# Mutations in a nanobody against a phosphotyrosine protein phosphatase I domain-containing protein

The target was a phosphotyrosine protein phosphatase I domain-containing protein from a Syntrophobacteraceae bacterium.

Target sequence: MDEVQRKILFVCYGNACRSIMAEALARHYLGSSIQAASAGIAPLGHIPENTLLVLEELEVPSMGLHSKSIDAVPLDRFDCIINLSDMPLQAFIPRRFHDKVVDCHIQDPFGGSLDTYRKTRDLIEQVITNKLSGW

Starting nanobody, numbered sequentially: QVQLVESGGGSVQAGGSLRLSCAASGYNLSNGAVAWFRQAPGKGDERVAVIVYTRGITNYADSVKGRFTISQDNAKNTVYLQMNSLKPEDTALYYCASAPPRRQIGGYANWGQGTQVTVSS

In silico complex, binder last:
């Protein structure tokens, strides 16, 4: 008998920094409890080197991560959609999924220094390990 | 208070074109992002296009790429959806939605009421 894992979608603006980090960190720390994915409101289309570097510093795997639009993700398959952006996600996804949205704004590191990316990674790590671990 | 009003819908033969408008009042569209959605009869709604003016970014659903173009006229505080090479499966109620960042005035999700597009074969 298969145990049903909760399916969580992390969403940020570009799916290049915050939600990529969240997907990677959630898989790394909570992969026995949840299935994690990520998407962007308006995807960048690639993952900046700094995003991958700060994950590598913690030895968090990044294989299989890629920048993609929320339009390409089957939202019906997720139990929860975590909005890491500062924009109301409800303006950018179909109304039938609005009840799944939980806001958890994290400052966008894009265009910042490597240290800015590290601070973002560490904050997301704390959210993953301290707030989502009992899912 | 923020209002979004769509216009430009109507009936057209397959292969034809229409231009939809989403006019805003109560906030400046250039401060946020605007998305167009459509809902076909008996189907759930889907996002067809999004524009983020400050970053020069547009994004389209695969089903409309190459046929639809989203654009913005800041002088008129209006976003357009140019729809070319229309197909019967494009028949739907089309509506726009927008939000500025939550820290700005009108930082809620706002939705228009919609404008009907009907494409006959």
């Amino acid at each position: 008998m298969d145990e049903v894992q909760r399916k969580i979608l992390f969403v940020c603006y570009g799916n290049a920094c915050r939600s990529i980090m969240a997907e990677a960190l959630a898989r790394h720390y909570l992969g026995s409890s949840i299935q994690a994915a990520s998407a962007g409101i308006a995807p960048l289309g690639h993952i900046p080197e700094n995003t991958l570097l700060v994950l590598e510093e913690l030895e968090v795997p990044s294989m299989g991560l890629h920048s993609k639009s929320i339009d390409a993700v089957p939202l019906d398959r997720f139990d929860c959609i975590i909005n890491l952006s500062d924009m109301p996600l409800q303006a950018f996804i179909p109304r039938r999924f609005h009840d799944k949205v939980v806001d958890c704004h994290i400052q966008d590191p894009f265009g910042g220094s490597l240290d800015t990316y590290r601070k973002t990674r560490d904050l997301i790590e704390q959210v993953i390990t301290n707030k989502l671990s009992g899912w | 208070q923020v209002q979004l009003v769509e216009s430009g819908g109507g009936s057209v033969q397959a292969g034809g074109s229409l231009r939809l408008s989403c006019a805003a009042s109560g906030y400046n569209l250039s401060n946020g992002a605007v998305a167009w959605f459509r809902q076909a009869p008996g189907k759930g709604d889907e996002r067809v296009a999004v524009i983020v003016y400050t970053r020069g970014i547009t994004n389209y659903a695969d089903s409309v790429k190459g046929r639809f173009t989203i654009s913005q006229d800041n002088a008129k505080n209006t976003v357009y959806l140019q729809m070319n090479s229309l197909k019967p499966e494009d028949t739907a109620l089309y509506y726009c939605a927008s939000a500025p960042p939550r820290r700005q005035i009108g930082g809620y999700a706002n939705w228009g009421q919609g404008t009907q597009v009907t494409v006959s074969s």

All structures and changes in binding reported here were computed rather than measured.

## G107Q

Relative to the starting design, the first baseline, G107Q sharply lowered predicted affinity. Binder G107, in CDR3, had only grazed target P88, and the mutant could not be placed reliably on the target. The contacts did not explain so large a loss.

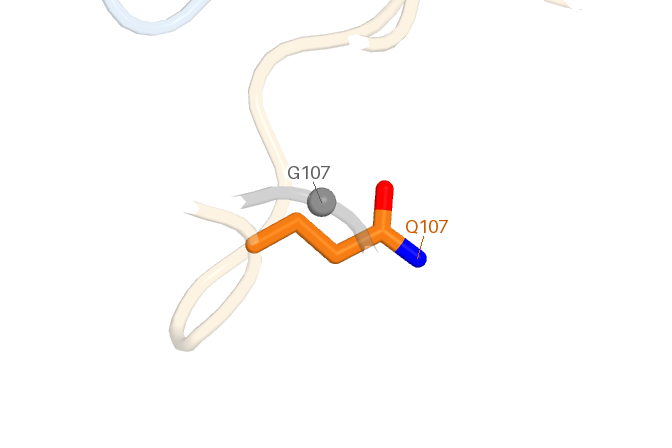
G107Q laid onto the earlier pose, with the old side chain gray and the new one orange; no target residue (blue in these close-ups) is near enough to be drawn. Throughout, dashed lines are the polar contacts of just the one model drawn; the discussion ignores those that don't recur across predictions.

## R55W + G107Q

The predicted outcome of R55W + G107Q was a large loss of target engagement. In CDR2, R55 had rested against target Y13 and formed a salt bridge with target D108, which tryptophan cannot do. No reliable pose emerged, but G107Q alone had the same effect, so the cost of R55W remained unknown.

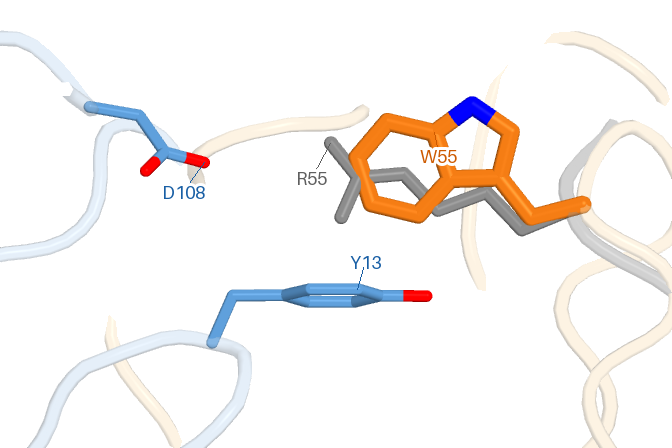
R55W laid onto the earlier pose, with target Y13 and D108.

## R103G

R103G was predicted to favor complex formation and became the baseline. The CDR3 arginine had merely brushed target D86, and glycine made no lasting contact. Removing a long, charged side chain that contributed little may have let the loop settle more easily.

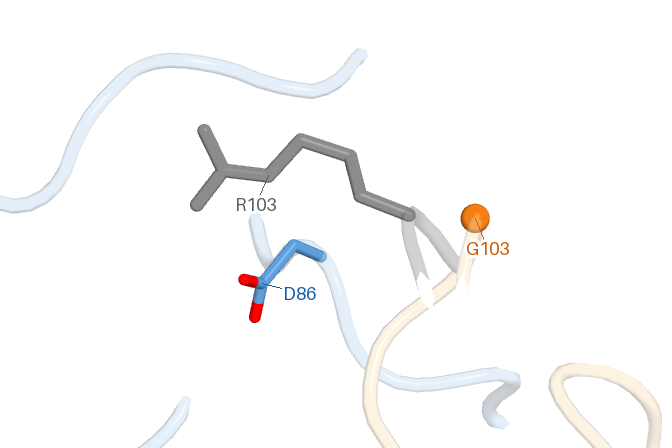
R103G, with target D86.

## A99I + I105L

The CDR3 pair A99I + I105L raised predicted affinity and was carried forward. Binder A99 had lain against target P88 and F92, whereas the larger isoleucine met P88, Q90 and A91. Position 105 had no stable contact before or after.

The pose also shifted. Binder A33 lost target F92, and binder F37 exchanged target A91 and F92 for H98. Binder A35 gained target A91, and binder D45 now packed against target R95. Fuller nonpolar packing at 99 was a plausible cause, although this mutant did not separate the two mutations.

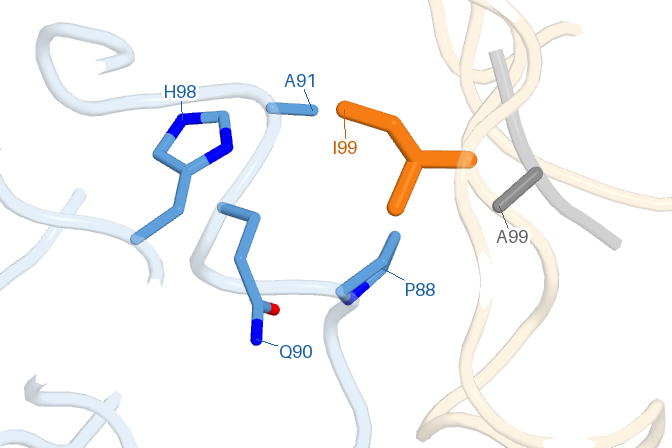
A99I, with the old binder laid onto the new pose, beside target P88, Q90, A91 and H98.

## I57L + I99A

For I57L + I99A, the computed outcome was a large loss, and the baseline was retained. In CDR2, leucine at 57 kept target Y13 but traded M87 for A42. Alanine at 99 held only target P88, giving up Q90 and A91, and the contact changes of the preceding pose shift were reversed. This suggested that I99 supported the shifted pose, though I57L may have shared in the loss.

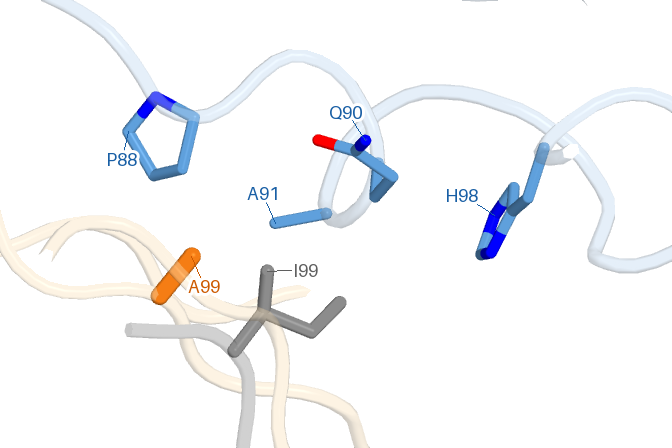
I99A, with target P88, Q90, A91 and H98.

## I99N

I99N was predicted to disfavor complex formation strongly and was discarded. The isoleucine's packing against target P88, Q90 and A91 gave way to an uncertain pose. Asparagine is close to isoleucine in size but polar, and burying its amide without hydrogen-bond partners is costly. The position thus appeared to need nonpolar character as well as bulk.

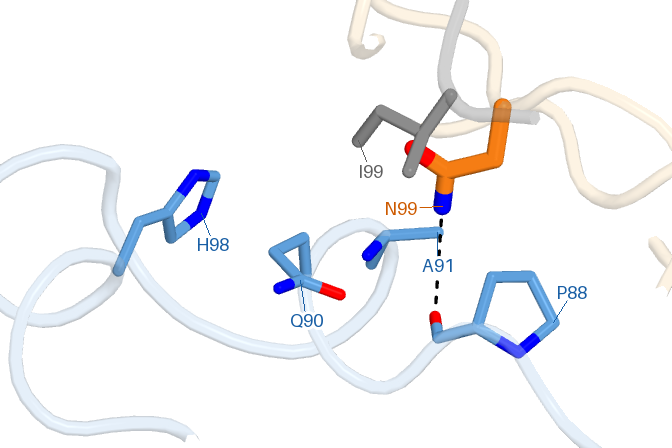
I99N, with target P88, Q90, A91 and H98.

## G103L

With G103L, predicted affinity was neither appreciably raised nor lowered, so glycine stayed. Binder G103 had just reached target D103, and leucine made an equally marginal contact with target Q90. Since leucine was tolerated, the earlier gain at this position probably reflected the removal of arginine more than a need for glycine.

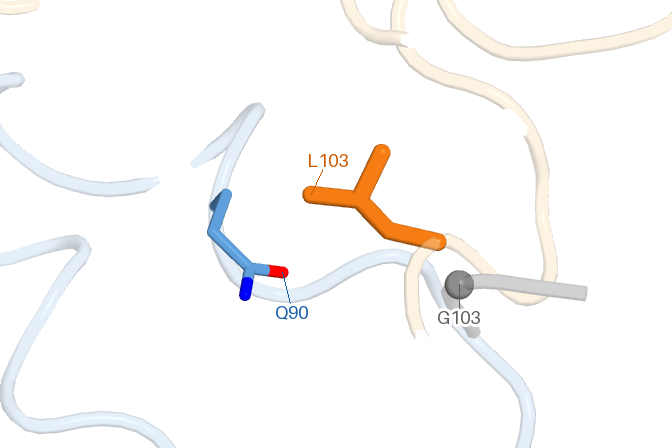
G103L, with target Q90.

## P100I + G107V

The modelled outcome of P100I + G107V was an improvement, and this mutant became the baseline. In CDR3, position 100 lost its faint contact with target P88. Position 107, without a stable contact in the preceding baseline, now packed against target P88 and Q90.

A compact, branched valine may suit the proline ring better than the long glutamine tried earlier, albeit in a different background. Neither mutation was tested alone, so the gain belonged to the pair.

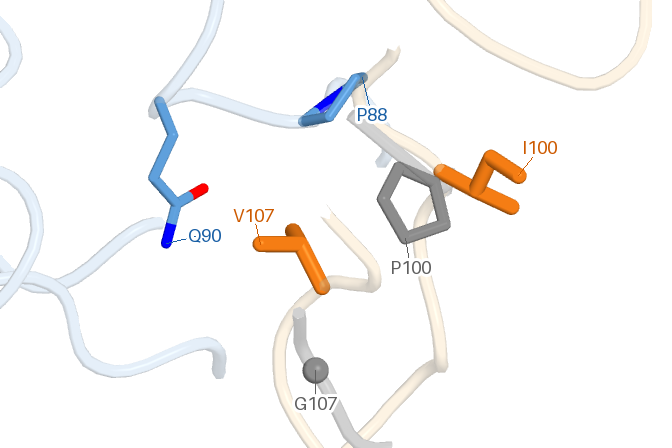
G107V and P100I, with target P88 and Q90.

## P101V + R102G

P101V + R102G was predicted to leave complex formation essentially unaffected and was not adopted. Valine replaced proline against target P88, one small nonpolar side chain for another. Binder R102 had contacted target D86, P88 and D103 in the starting design, but by now had no persistent partner, and neither did glycine.

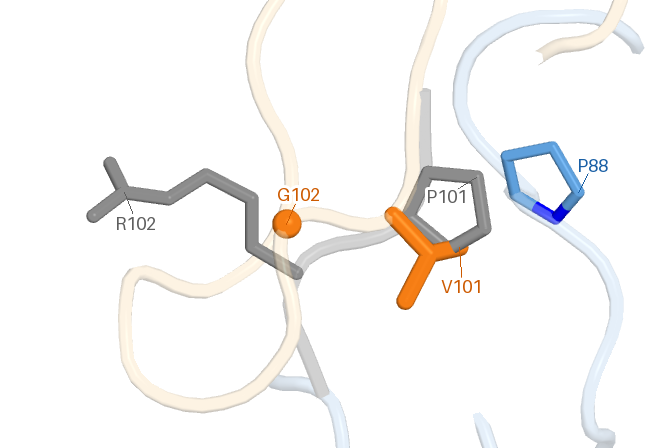
P101V and R102G, with target P88.

## V107S + A109L

Relative to the baseline, V107S + A109L greatly lowered predicted affinity and was set aside. Serine gave up the valine's packing on target P88 and Q90, only skimming P88 and D103. At CDR3 position 109, where alanine had no stable contact, leucine reached target Q90. Binder I99 lost Q90, while binder R47 gained target A91. Leucine may therefore have displaced a useful contact in making its own.

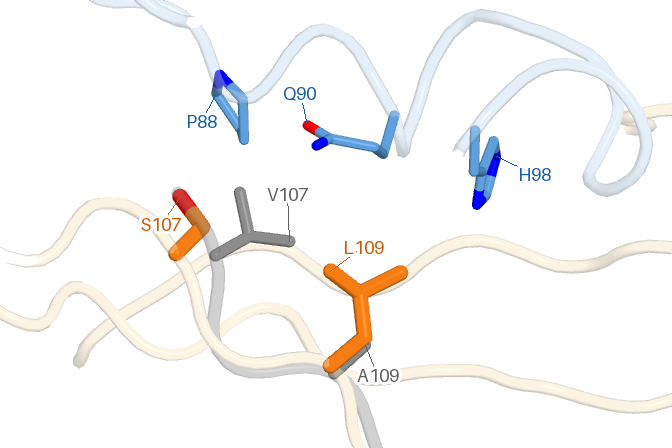
V107S and A109L, with target P88, Q90 and H98.

## V52S + I57L

The predicted result of V52S + I57L was a large loss, leaving the baseline unchanged. In CDR2, V52 and I57 had both lain against target M87, with I57 also meeting target Y13. The mutant had no dependable pose. Serine offers methionine little nonpolar surface, and leucine branches differently from isoleucine, so either could have disrupted the fit.

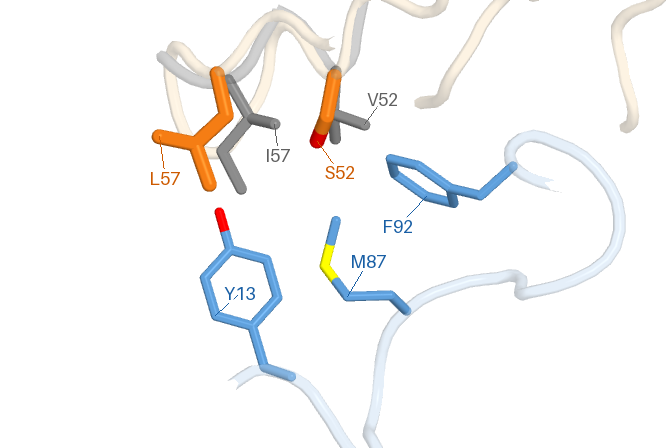
I57L and V52S laid onto the earlier pose, with target Y13, M87 and F92.

## V50N + G106D

V50N + G106D was expected to disfavor complex formation heavily and was not kept. Binder V50, in CDR2, had covered target A91 and F92, while G106, in CDR3, had lightly touched target D103. No convincing pose was obtained. An amide against a hydrophobic patch and a carboxylate near another acid were both plausible, but inseparable, causes.

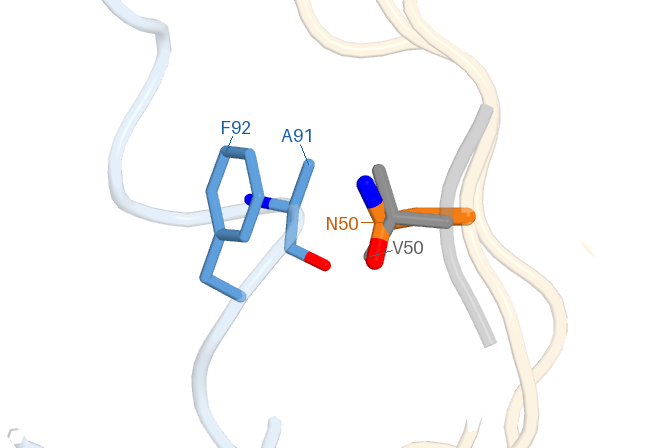
V50N, with target A91 and F92.

## A35I

A35I lowered predicted affinity by a wide margin, so alanine was retained. This CDR1 residue had sat against target A91, and with isoleucine the complex could not be modelled with confidence. The site probably had room for a methyl group but not for a branched side chain.

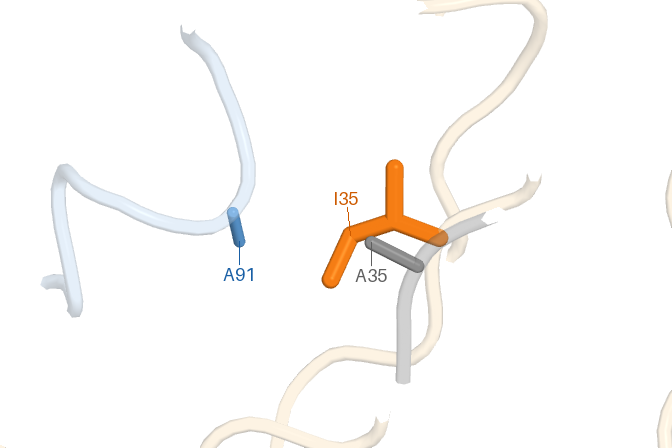
A35I, with target A91.

## A109L

The computed outcome of A109L alone was a loss, smaller than when it was paired with V107S, and the baseline stood. Leucine again gained target Q90, which alanine had not held, while binder I99 lost it. Framework residue R47 gained target A91 but lost its salt bridge to target D71. The added bulk apparently cost better contacts than it supplied.

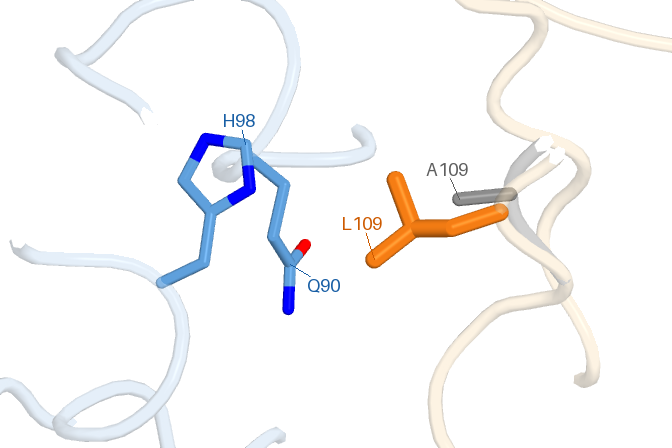
A109L, with target Q90 and H98.

## P101V + V107S

P101V + V107S was predicted to leave complex formation about the same and did not replace the baseline. Position 101 still met target P88, and binder R47 gained target A91. Serine at 107 lost the valine's packing but hydrogen-bonded to target Q90 and D103, with its backbone also bonding to D103. These bonds, absent in V107S + A109L, may have compensated for the lost packing.

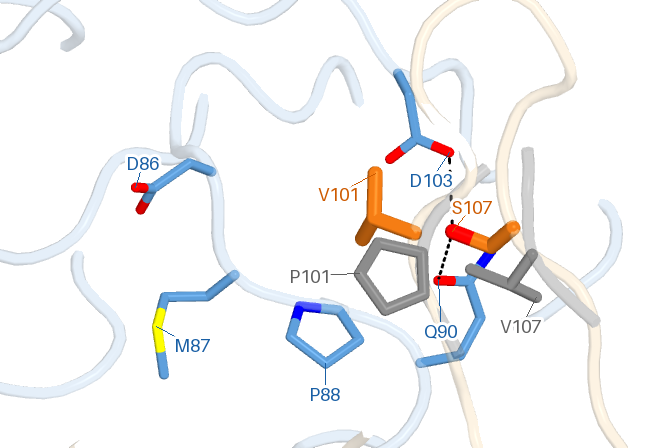
V107S and P101V, with target D86, M87, P88, Q90 and D103.

## A99I + P100I + R103G + I105L + G107V

The best design carried these five CDR3 mutations. It had a confidently modelled interface and was predicted to bind far better than the starting nanobody.

Final sequence: QVQLVESGGGSVQAGGSLRLSCAASGYNLSNGAVAWFRQAPGKGDERVAVIVYTRGITNYADSVKGRFTISQDNAKNTVYLQMNSLKPEDTALYYCASIIPRGQLGVYANWGQGTQVTVSS

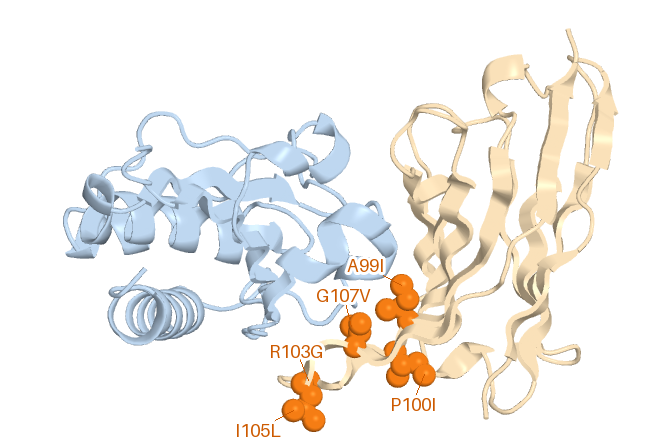
The final complex, with the target pale blue, the binder pale orange and the side chains that differ from the start as orange spheres.

## What the predictions favored

The predictions favored closely fitted nonpolar side chains along target M87 to F92. Binder I99 met Q90 and A91, V50 covered A91 and F92, and V52 and I57 shared M87. Proline or valine served at binder position 101 against target P88. Beside target P88 and Q90, position 107 accepted valine or, with P101V, a hydrogen-bonding serine.

Other contacts surrounded this patch, although their importance was not tested individually. Binder D45, R47 and R55 formed salt bridges with target R96, D71 and D86, respectively. The aromatic framework residues F37 and W111 lay against target H98, also meeting P94 and R95, respectively.

The predictions argued against extra bulk at binder positions 35 and 109, asparagine at 99 and, in the starting background, arginine at 103 and glutamine at 107. Polar residues at 50 and 52, leucine at 57 and aspartate at 106 also warranted caution, though each was disfavored only in combination with another mutation.